# A nanobody against a TonB C-terminal domain-containing protein

This site on a TonB C-terminal domain-containing protein from Chromobacteriaceae poses a mixed chemical problem. Aromatic and aliphatic side chains lie beside exposed backbone and loops rich in acidic residues. A binder has to cover the nonpolar surface while offering partners to the polar groups it takes out of water. All structures and binding effects described here are computed, and none has been measured.

Target sequence: MRKTKWLAGLLAAGMAAGAVAAGCSHQEAPDYPLKALRDEVGGVVKVMFQTRADGTVAGIQSADWRQIPPQYRSGFRYEINKALREYRCTPGASLTQEFAFRMEEE

Starting nanobody: QLQLVESGGGLVQAGGSMRLSCAASGTISSYLFGWHRQAPGKQRELVAKILLGLPKYDDSVKGRFTISRDNTKNTVYLQMNSLKVEDTAVYYCAARPVGFNTGPYWGQGTQVTVSS

The predicted pose of the binder on its target:
């Protein structure tokens, strides 16, 4: 997808790309689920999560899935949860993070 | 923030081979890597990309070029065989994190010149 090789346009206007969760000092990128990658399945998911008193993530509270078929969502959820375990954020907060799983070709 | 340095370019005769390297400043396992090229007077174009060991290629290089990665060396390679004069370009390595809408981060480029 030639139109997406510069991914900077959507989020470069004064904000960190991927709508970096406000109040997170450390973030980890999730891996691409292997089955989804091989089947060329991608899309966007916006997750809501709460942080503990120590700033770590307590888990995903809700997720808004776009363009990702239901049969692939568990793989993406697994990889996102794995990444969220490494997050360091504002203690005791309710935060959101948008994850955009794209390949350079559409 | 990942930094990328390309190497391995130079002059090669048509039909020859060359291997480009893209050394990254940190762990690469969660990144989508691409090799792009820009010939004089042309727009930059994707040549090959790799994610989790799964490569994809532009049709113009299929069967001649191979992208690979070595996570222990934080390095991505482009093996170029059966080179043609039209492969002459500056080759750029690009990387972006999977799942985030950041980057891509670009290297400085390395010149490849294929002589007939």
């Amino acid at each position: 997808m030639r139109k997406t090789k510069w991914l900077a346009g959507l989020l470069a206007a004064g904000m960190a790309a991927g709508a970096v969760a406000a109040g997170c000092s450390h973030q980890e990128a999730p891996d691409y689920p292997l089955k989804a990658l091989r089947d060329e399945v991608g899309g966007v998911v916006k997750v809501m999560f709460q942080t503990r008193a120590d700033g770590t993530v307590a888990g995903i509270q809700s997720a808004d899935w776009r363009q990702i078929p239901p049969q692939y969502r568990s793989g993406f959820r697994y990889e996102i949860n794995k990444a969220l375990r490494e997050y360091r954020c504002t203690p005791g907060a309710s935060l959101t993070q948008e994850f955009a799983f794209r390949m350079e070709e559409e | 923030q990942l930094q990328l340095v390309e190497s391995g370019g130079g002059l090669v005769q048509a039909g020859g081979s060359m291997r480009l390297s893209c050394a990254a400043s940190g762990t690469i396992s969660s990144y989508l890597f691409g090799w792009h090229r820009q010939a004089p007077g042309k727009q930059r174009e994707l040549v090959a990309k790799i994610l989790l060991g799964l490569p994809k290629y532009d049709d113009s290089v299929k069967g001649r070029f191979t992208i690979s990665r070595d996570n222990t060396k934080n390095t991505v390679y482009l093996q170029m065989n059966s080179l043609k004069v039209e492969d002459t370009a500056v080759y750029y390595c690009a990387a972006r994190p999977v799942g985030f809408n950041t980057g891509p981060y670009w290297g400085q480029g390395t010149q490849v010149t294929v002589s007939s």

Residues are numbered sequentially along each chain, without an antibody numbering scheme. At the start, the binder's CDR3 runs along target residues Phe99 to Arg102, while CDR2 covers target Tyr32 and Leu37. Each variant is built on and compared with the working design, the best one up to that point.

## CDR3 and CDR1 around target Pro30 and Asp31

G99S, in CDR3, is predicted to strengthen binding. The glycine makes a backbone-to-backbone hydrogen bond with target Ala100. Serine keeps it, adds a hydrogen bond to the backbone of target Pro30, and rests against target Pro30 and Phe101, suggesting room for a small polar side chain. Elsewhere, binder Lys49 gains a salt bridge with target Glu105, and binder Val98 pairs its backbone with that of target Arg102. The mutation enters the working design.

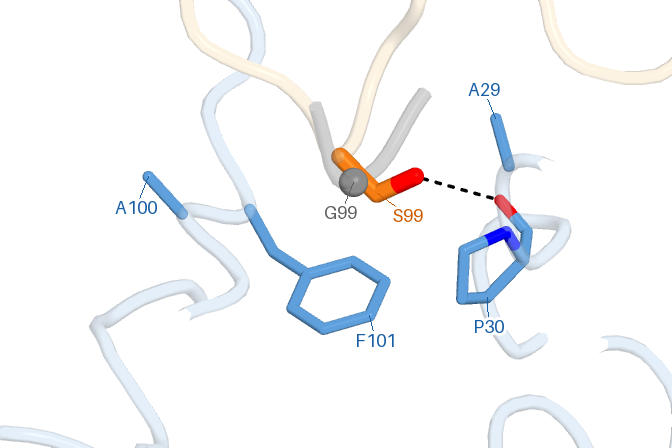
G99S, with the old residue in gray, the new one in orange, and target Ala29, Pro30, Ala100 and Phe101 in blue. The close-ups each come from a single predicted structure, whose polar contacts are dashed; only those that persist from model to model count as bonds in the text.

S30G, in CDR1, leaves predicted binding about the same. Serine lies against target Asp31, whereas glycine hydrogen-bonds to that residue through its backbone, and binder Ser99 gains contact with target Phe99. The gains and losses appear to balance, and the working design keeps Ser30.

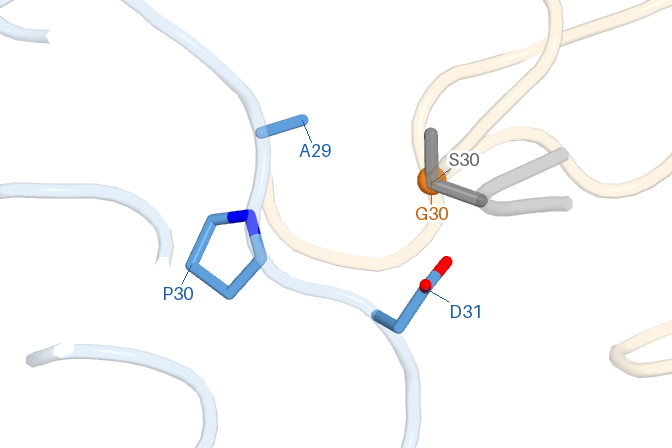
S30G beside target Ala29, Pro30 and Asp31.

## The acidic tail

Combining K49Y and L54F in CDR2 with R96K in CDR3 is predicted to impair binding severely. In the working design, Lys49 bonds to the backbone of target Met103 and pairs with target Glu105, while Leu54 touches target Leu37. Binder Arg96 hydrogen-bonds to the backbone of target Arg102 and Glu104, despite the like charge of Arg102. The variant has no reliable bound arrangement. Disturbing the polar contacts with the tail is a plausible cause, but the three effects cannot be separated.

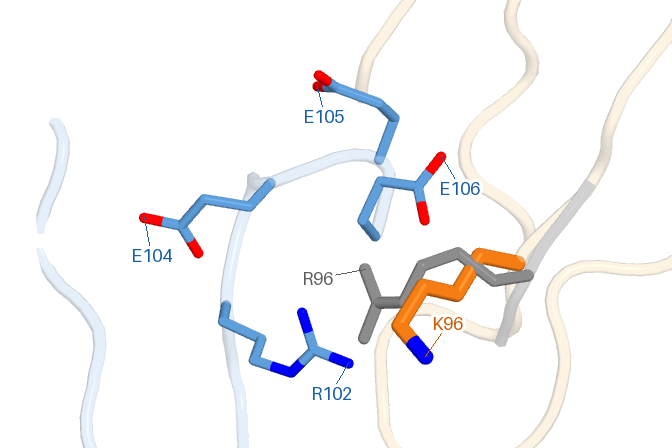
R96K laid onto the earlier design's pose, near target Arg102, Glu104, Glu105 and Glu106.

## CDR3 along the target strand

F100I, in CDR3, is expected to give a much weaker binder. The phenylalanine sits against target Glu28, Ala29 and Phe99, and with isoleucine the nanobody cannot be placed with confidence. Both residues are hydrophobic, so the reach and flat face of the ring probably matter.

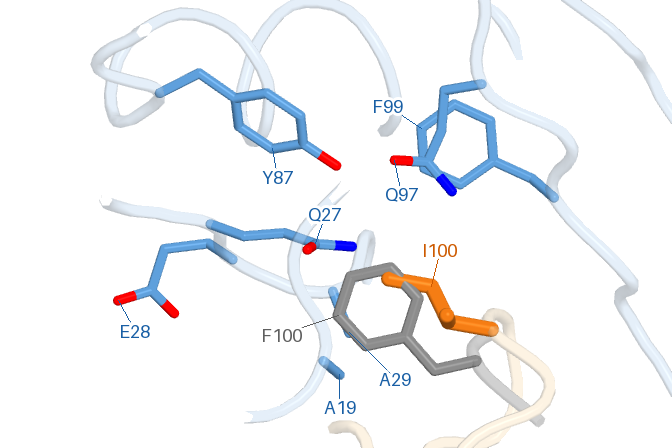
F100I among target residues including Glu28, Ala29, Tyr87 and Phe99.

With V98P, also in CDR3, the nanobody is far less likely to bind, by the model. Valine contacts target Tyr32 and shares a backbone hydrogen bond with target Arg102, but no dependable complex emerges with proline. Proline lacks an amide hydrogen and restricts backbone angles, either of which could spoil that pairing.

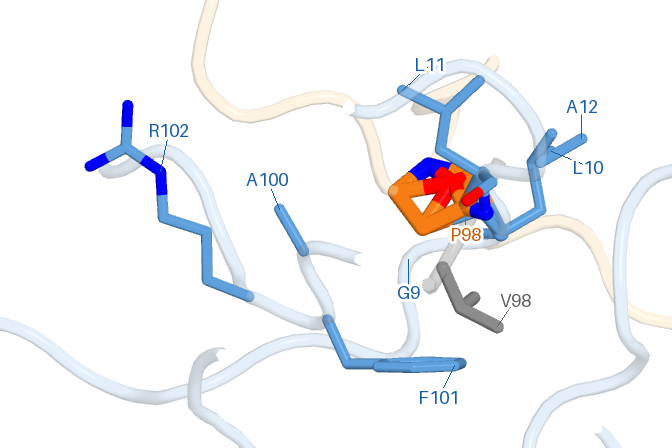
V98P with target residues including Ala100, Phe101 and Arg102.

## CDR2 against the helix

L52A, in CDR2, is predicted to improve binding and is carried forward. Leucine leans on target Leu37, which alanine only grazes, while neighboring binder Leu51 gains contact with target Met103. The smaller side chain may let the loop settle more favorably, so direct contact alone seems a poor guide to a residue's worth.

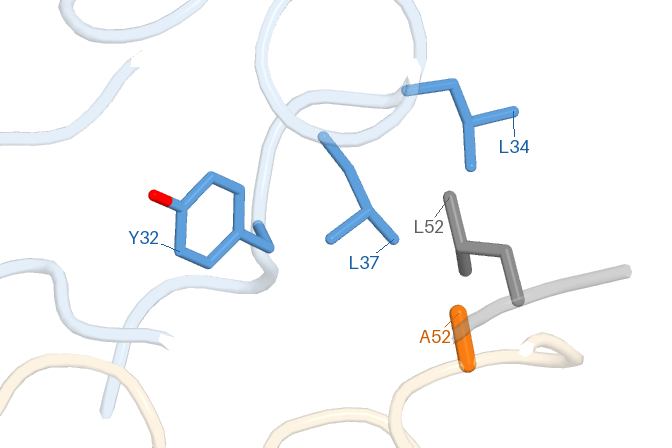
L52A facing target Tyr32, Leu34 and Leu37.

## The middle of CDR3 and its flanks

A variant carrying Y57R in CDR2 with S99V and F100N in CDR3 underperforms badly in silico. Binder Tyr57 has no lasting target contact, but Ser99 bonds to target Pro30 and Ala100, and binder Phe100 covers target Glu28, Ala29 and Phe99. The variant's placement is uncertain. Losing the ring could be enough, given F100I, though the missing serine hydroxyl or the new arginine may contribute.

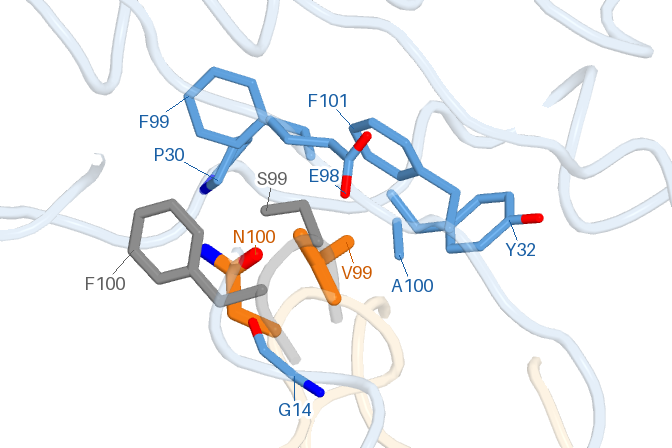
F100N and S99V near target Pro30, Tyr32, Phe99, Ala100 and Phe101.

S99W alone is predicted to weaken binding greatly. Serine fits against target Pro30 and Phe101 and hydrogen-bonds to the target backbone, whereas tryptophan yields no trustworthy complex. A site that accepts glycine and favors serine is probably too tight for an indole ring.

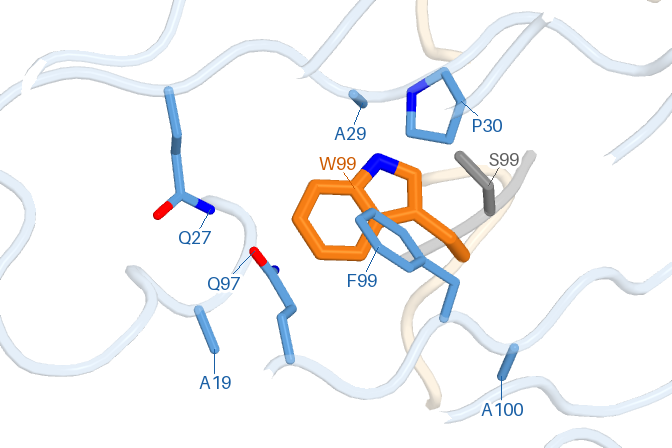
S99W with target residues including Ala29, Pro30, Phe99 and Ala100.

Together, the CDR3 mutations P97V, N101Q and T102A are expected to make a far weaker binder. Valine brushes target Ala29 just as proline does. Glutamine touches target Ala100 in place of the asparagine's hydrogen bond to target Arg102, and alanine loses the threonine's faint contact with target Ala19. The nanobody also shifts, breaking the salt bridge from its Lys49 to target Glu105 and drawing its Leu32 and Leu46 off target Met103 and Glu105, respectively. A change in loop shape may thus spread across the interface, though no single mutation can be blamed.

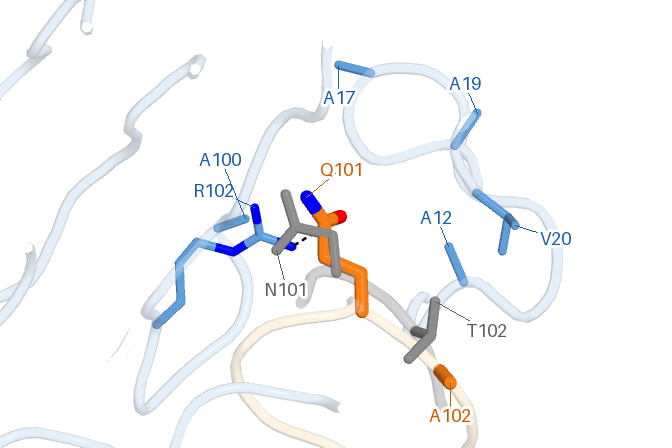
N101Q and T102A near target Ala17, Ala19, Ala100 and Arg102.

## Charged positions facing the acidic loops

K49F, in CDR2, makes binding much less likely, by the model. Lysine supplies a hydrogen bond to the backbone of target Met103 and a salt bridge to target Glu105. A phenyl ring can supply neither, and the variant finds no well-defined position on the target. This supports the inference that the acidic tail favors a positively charged donor here.

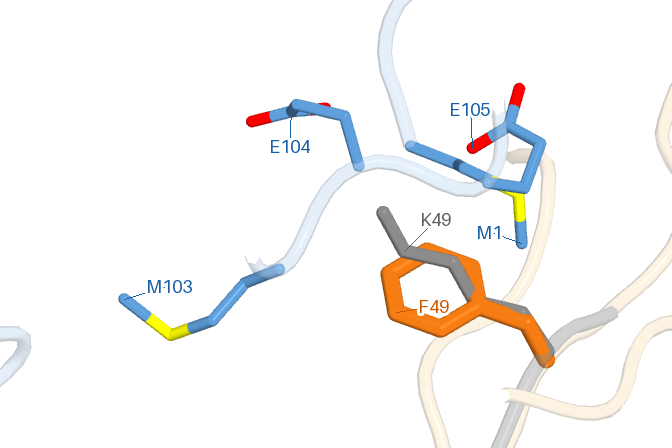
K49F laid onto the earlier design's pose, beside target Met103, Glu104 and Glu105.

K56W, also in CDR2, is predicted to impair binding sharply. Neither residue holds a steady target contact in this comparison, and the only contact lost is between binder Val98 and target Asp31. The contacts do not explain so large an effect. Lys56 does pair with target Glu40 in the starting design, so its charge may matter.

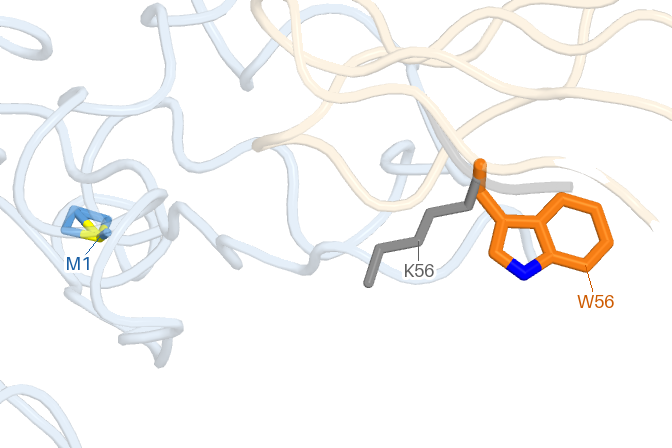
K56W shown with target Met1.

S29K and S30K in CDR1, joined by R96K, underperform in silico. Lys29 only skims target Asp31, to which the serine hydrogen-bonds. Lys30 keeps its contacts with target Ala29 but trades those with Asp31 for a salt bridge to target Glu28. Lys96 still touches target Glu105 but lacks the arginine's bonds to the target backbone.

At the tail, target Glu105 gains a hydrogen bond from binder His36 while losing its salt bridge with binder Lys49 and its contact with binder Leu46. Binder Leu51 also leaves target Met103. The new interactions apparently do not repay these losses, even though the added charge complements the target.

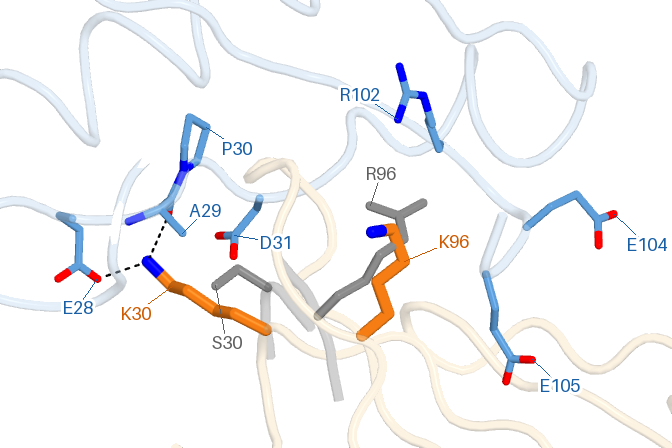
S30K and R96K with target residues including Glu28, Asp31, Arg102 and Glu105.

K49N and K56L in CDR2, with S99R in CDR3, are predicted to weaken binding drastically. No bound geometry is reliable enough to show new contacts. Asparagine is uncharged and cannot replace the salt bridge to target Glu105, leucine removes another positive charge, and arginine may crowd the serine's place by target Pro30 and Phe101. Each position is sensitive when mutated alone, so all could contribute.

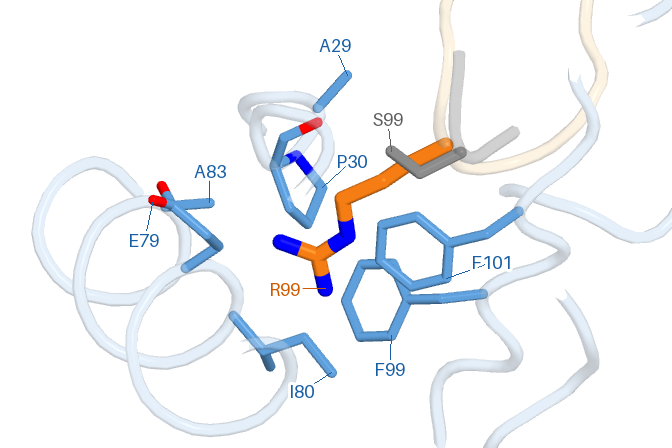
S99R laid onto the earlier design's pose, near target Ala29, Pro30, Phe99 and Phe101.

## Around target Met103

The combination of L32W in CDR1, Y57P in CDR2 and R96D in CDR3 is expected to be a much weaker binder. Binder Leu32 ordinarily nestles against target Met103 and Glu105, Arg96 bonds to the tail's backbone, and Tyr57 has no stable target partner. The variant cannot be positioned reliably. Aspartate may repel the nearby glutamates, tryptophan may be too bulky, and proline may distort the binder's backbone.

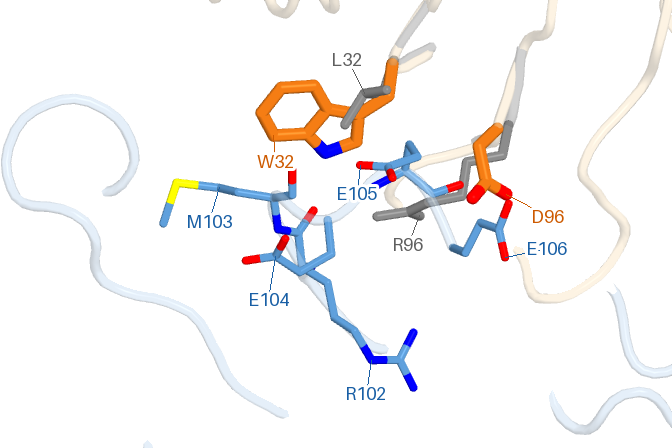
R96D and L32W laid onto the earlier design's pose, along target Arg102 through Glu106.

L32S in CDR1, with S99R and T102H in CDR3, underperforms by a wide margin in silico. The complex is again poorly defined. Serine offers less nonpolar surface than leucine to target Met103, and arginine puts a long side chain where a short one meets target Pro30. Histidine replaces a threonine that hardly reaches target Ala19. Their separate shares are unknown.

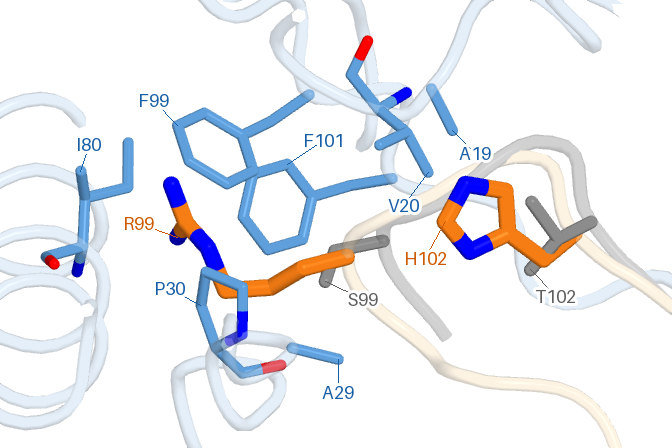
S99R and T102H laid onto the earlier design's pose, near target Ala19, Pro30, Phe99 and Phe101.

With L51I and Y57G in CDR2 and V98I in CDR3, the nanobody is far less likely to bind, by the model. Binder Leu51 spans target Tyr32, Leu37 and Met103, while binder Val98 contacts target Asp31 and Tyr32 and pairs with the Arg102 backbone. No convincing placement survives the mutations. Altered branching and extra bulk may fit poorly here, and glycine could loosen CDR2 even though position 57 has no steady target contact.

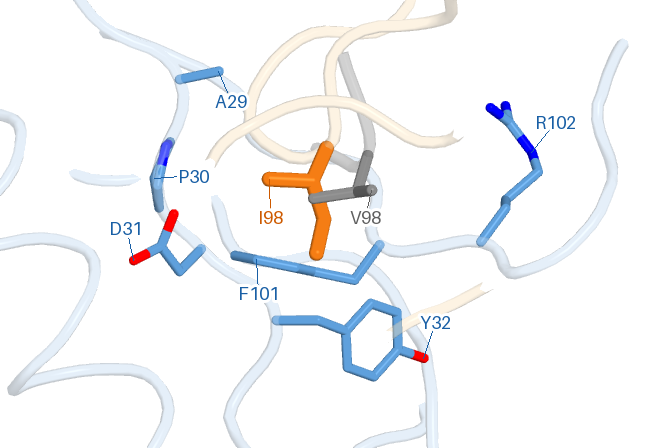
V98I laid onto the earlier design's pose, beside target Asp31, Tyr32, Phe101 and Arg102.

## The CDR2 edge and the loop around target Asp31

K56N is predicted to weaken binding. Neither lysine nor asparagine engages the target consistently, but binder Lys49 loses its hydrogen bond to target Met103, and binder Thr102 gains contact with target Gly18. The local contacts offer no explanation. Both this mutation and K56W remove a positive charge, which is consistent with a longer-range attraction to the acidic site.

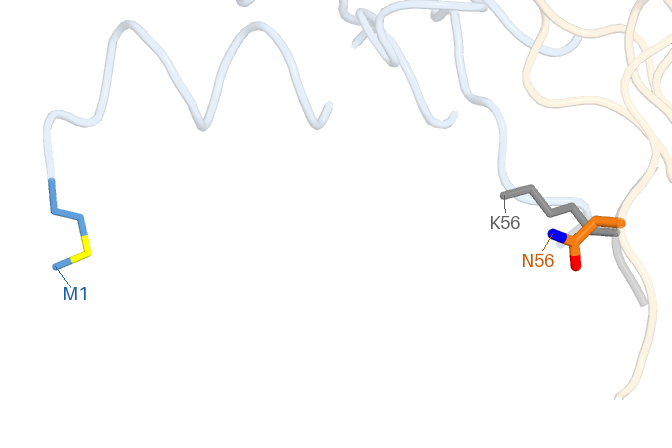
K56N shown with target Met1.

S30G in CDR1, Y57F in CDR2 and V98A in CDR3 together are predicted to strengthen binding greatly, and all are kept. Gly30 retains the backbone hydrogen bond to target Asp31 but gives up the serine's other contacts with target Ala29 and Asp31. Phe57, like the tyrosine, makes no persistent target contact. Ala98 preserves the backbone pairing with target Arg102 while shedding the valine's contacts with target Asp31 and Tyr32.

Nearby, binder Ser99 gains contact with target Phe99 and loses its hydrogen bond to target Pro30, and binder Asn101 loses its bond to target Arg102. These changes are mostly losses and do not readily explain the result. Smaller side chains may let the loops lie more easily against the target. S30G alone is neutral in an earlier background, which points toward the other mutations or the combination without isolating a cause.

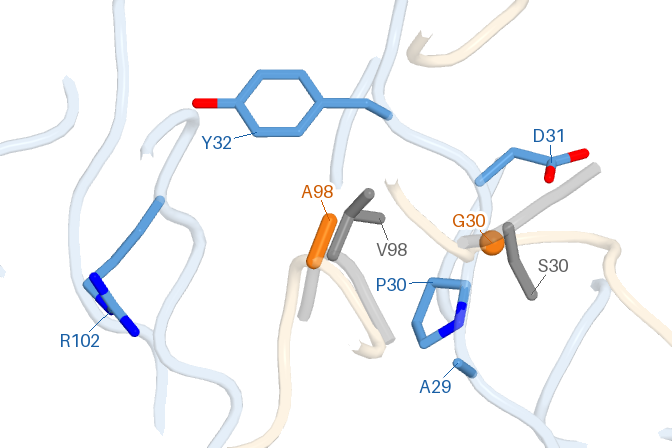
V98A and S30G with target Ala29, Pro30, Asp31, Tyr32 and Arg102.

## The whole interface

The best design overall carries S30G, L52A, Y57F, V98A and G99S. It far outperforms the starting nanobody in silico, and its interface is predicted with confidence.

Final sequence: QLQLVESGGGLVQAGGSMRLSCAASGTISGYLFGWHRQAPGKQRELVAKILAGLPKFDDSVKGRFTISRDNTKNTVYLQMNSLKVEDTAVYYCAARPASFNTGPYWGQGTQVTVSS

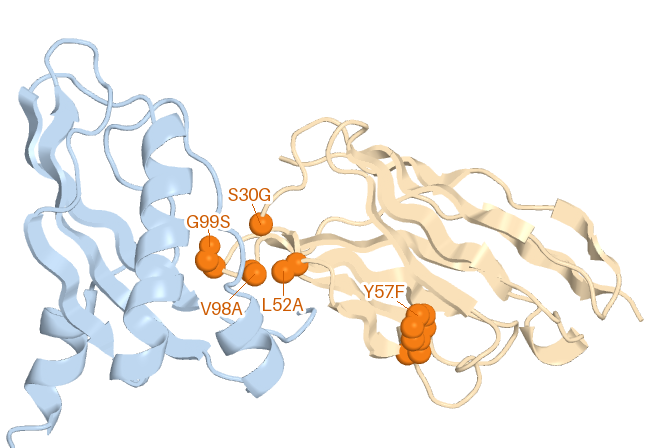
The final complex, with the target in pale blue, the binder in pale orange, and side chains that differ from the start as orange spheres.

## What this target wants from a binder

The predictions favor a CDR3 that pairs with the target backbone through small residues. Binder Ala98 and Ser99 bond to target Arg102 and Ala100, respectively. Next to them, position 100 appears to need an aromatic ring, which lies against target Gly18, Glu28, Ala29 and Phe99. Binder Asn101 adds hydrogen bonds to target Ala17 and Gly18, and in CDR1, Ser29 and the Gly30 backbone hold target Asp31.

At the acidic loops, the predictions favor long, positively charged donors. Binder Lys49 pairs with target Glu105, binder Lys56 pairs with target Glu40 in the final complex, and binder Arg96 reaches the backbone of target Glu104. Binder Leu32, Leu51 and Leu54 between them cover target Tyr32, Leu37 and Met103, with alanine preferred to leucine at position 52. The case for Arg96 and the three leucines is less direct, because they are mutated only in combinations.

By the model, the things to avoid in the binder are proline at 98, bulk at 99, loss of the ring at 100, and removal of the lysines at 49 and 56.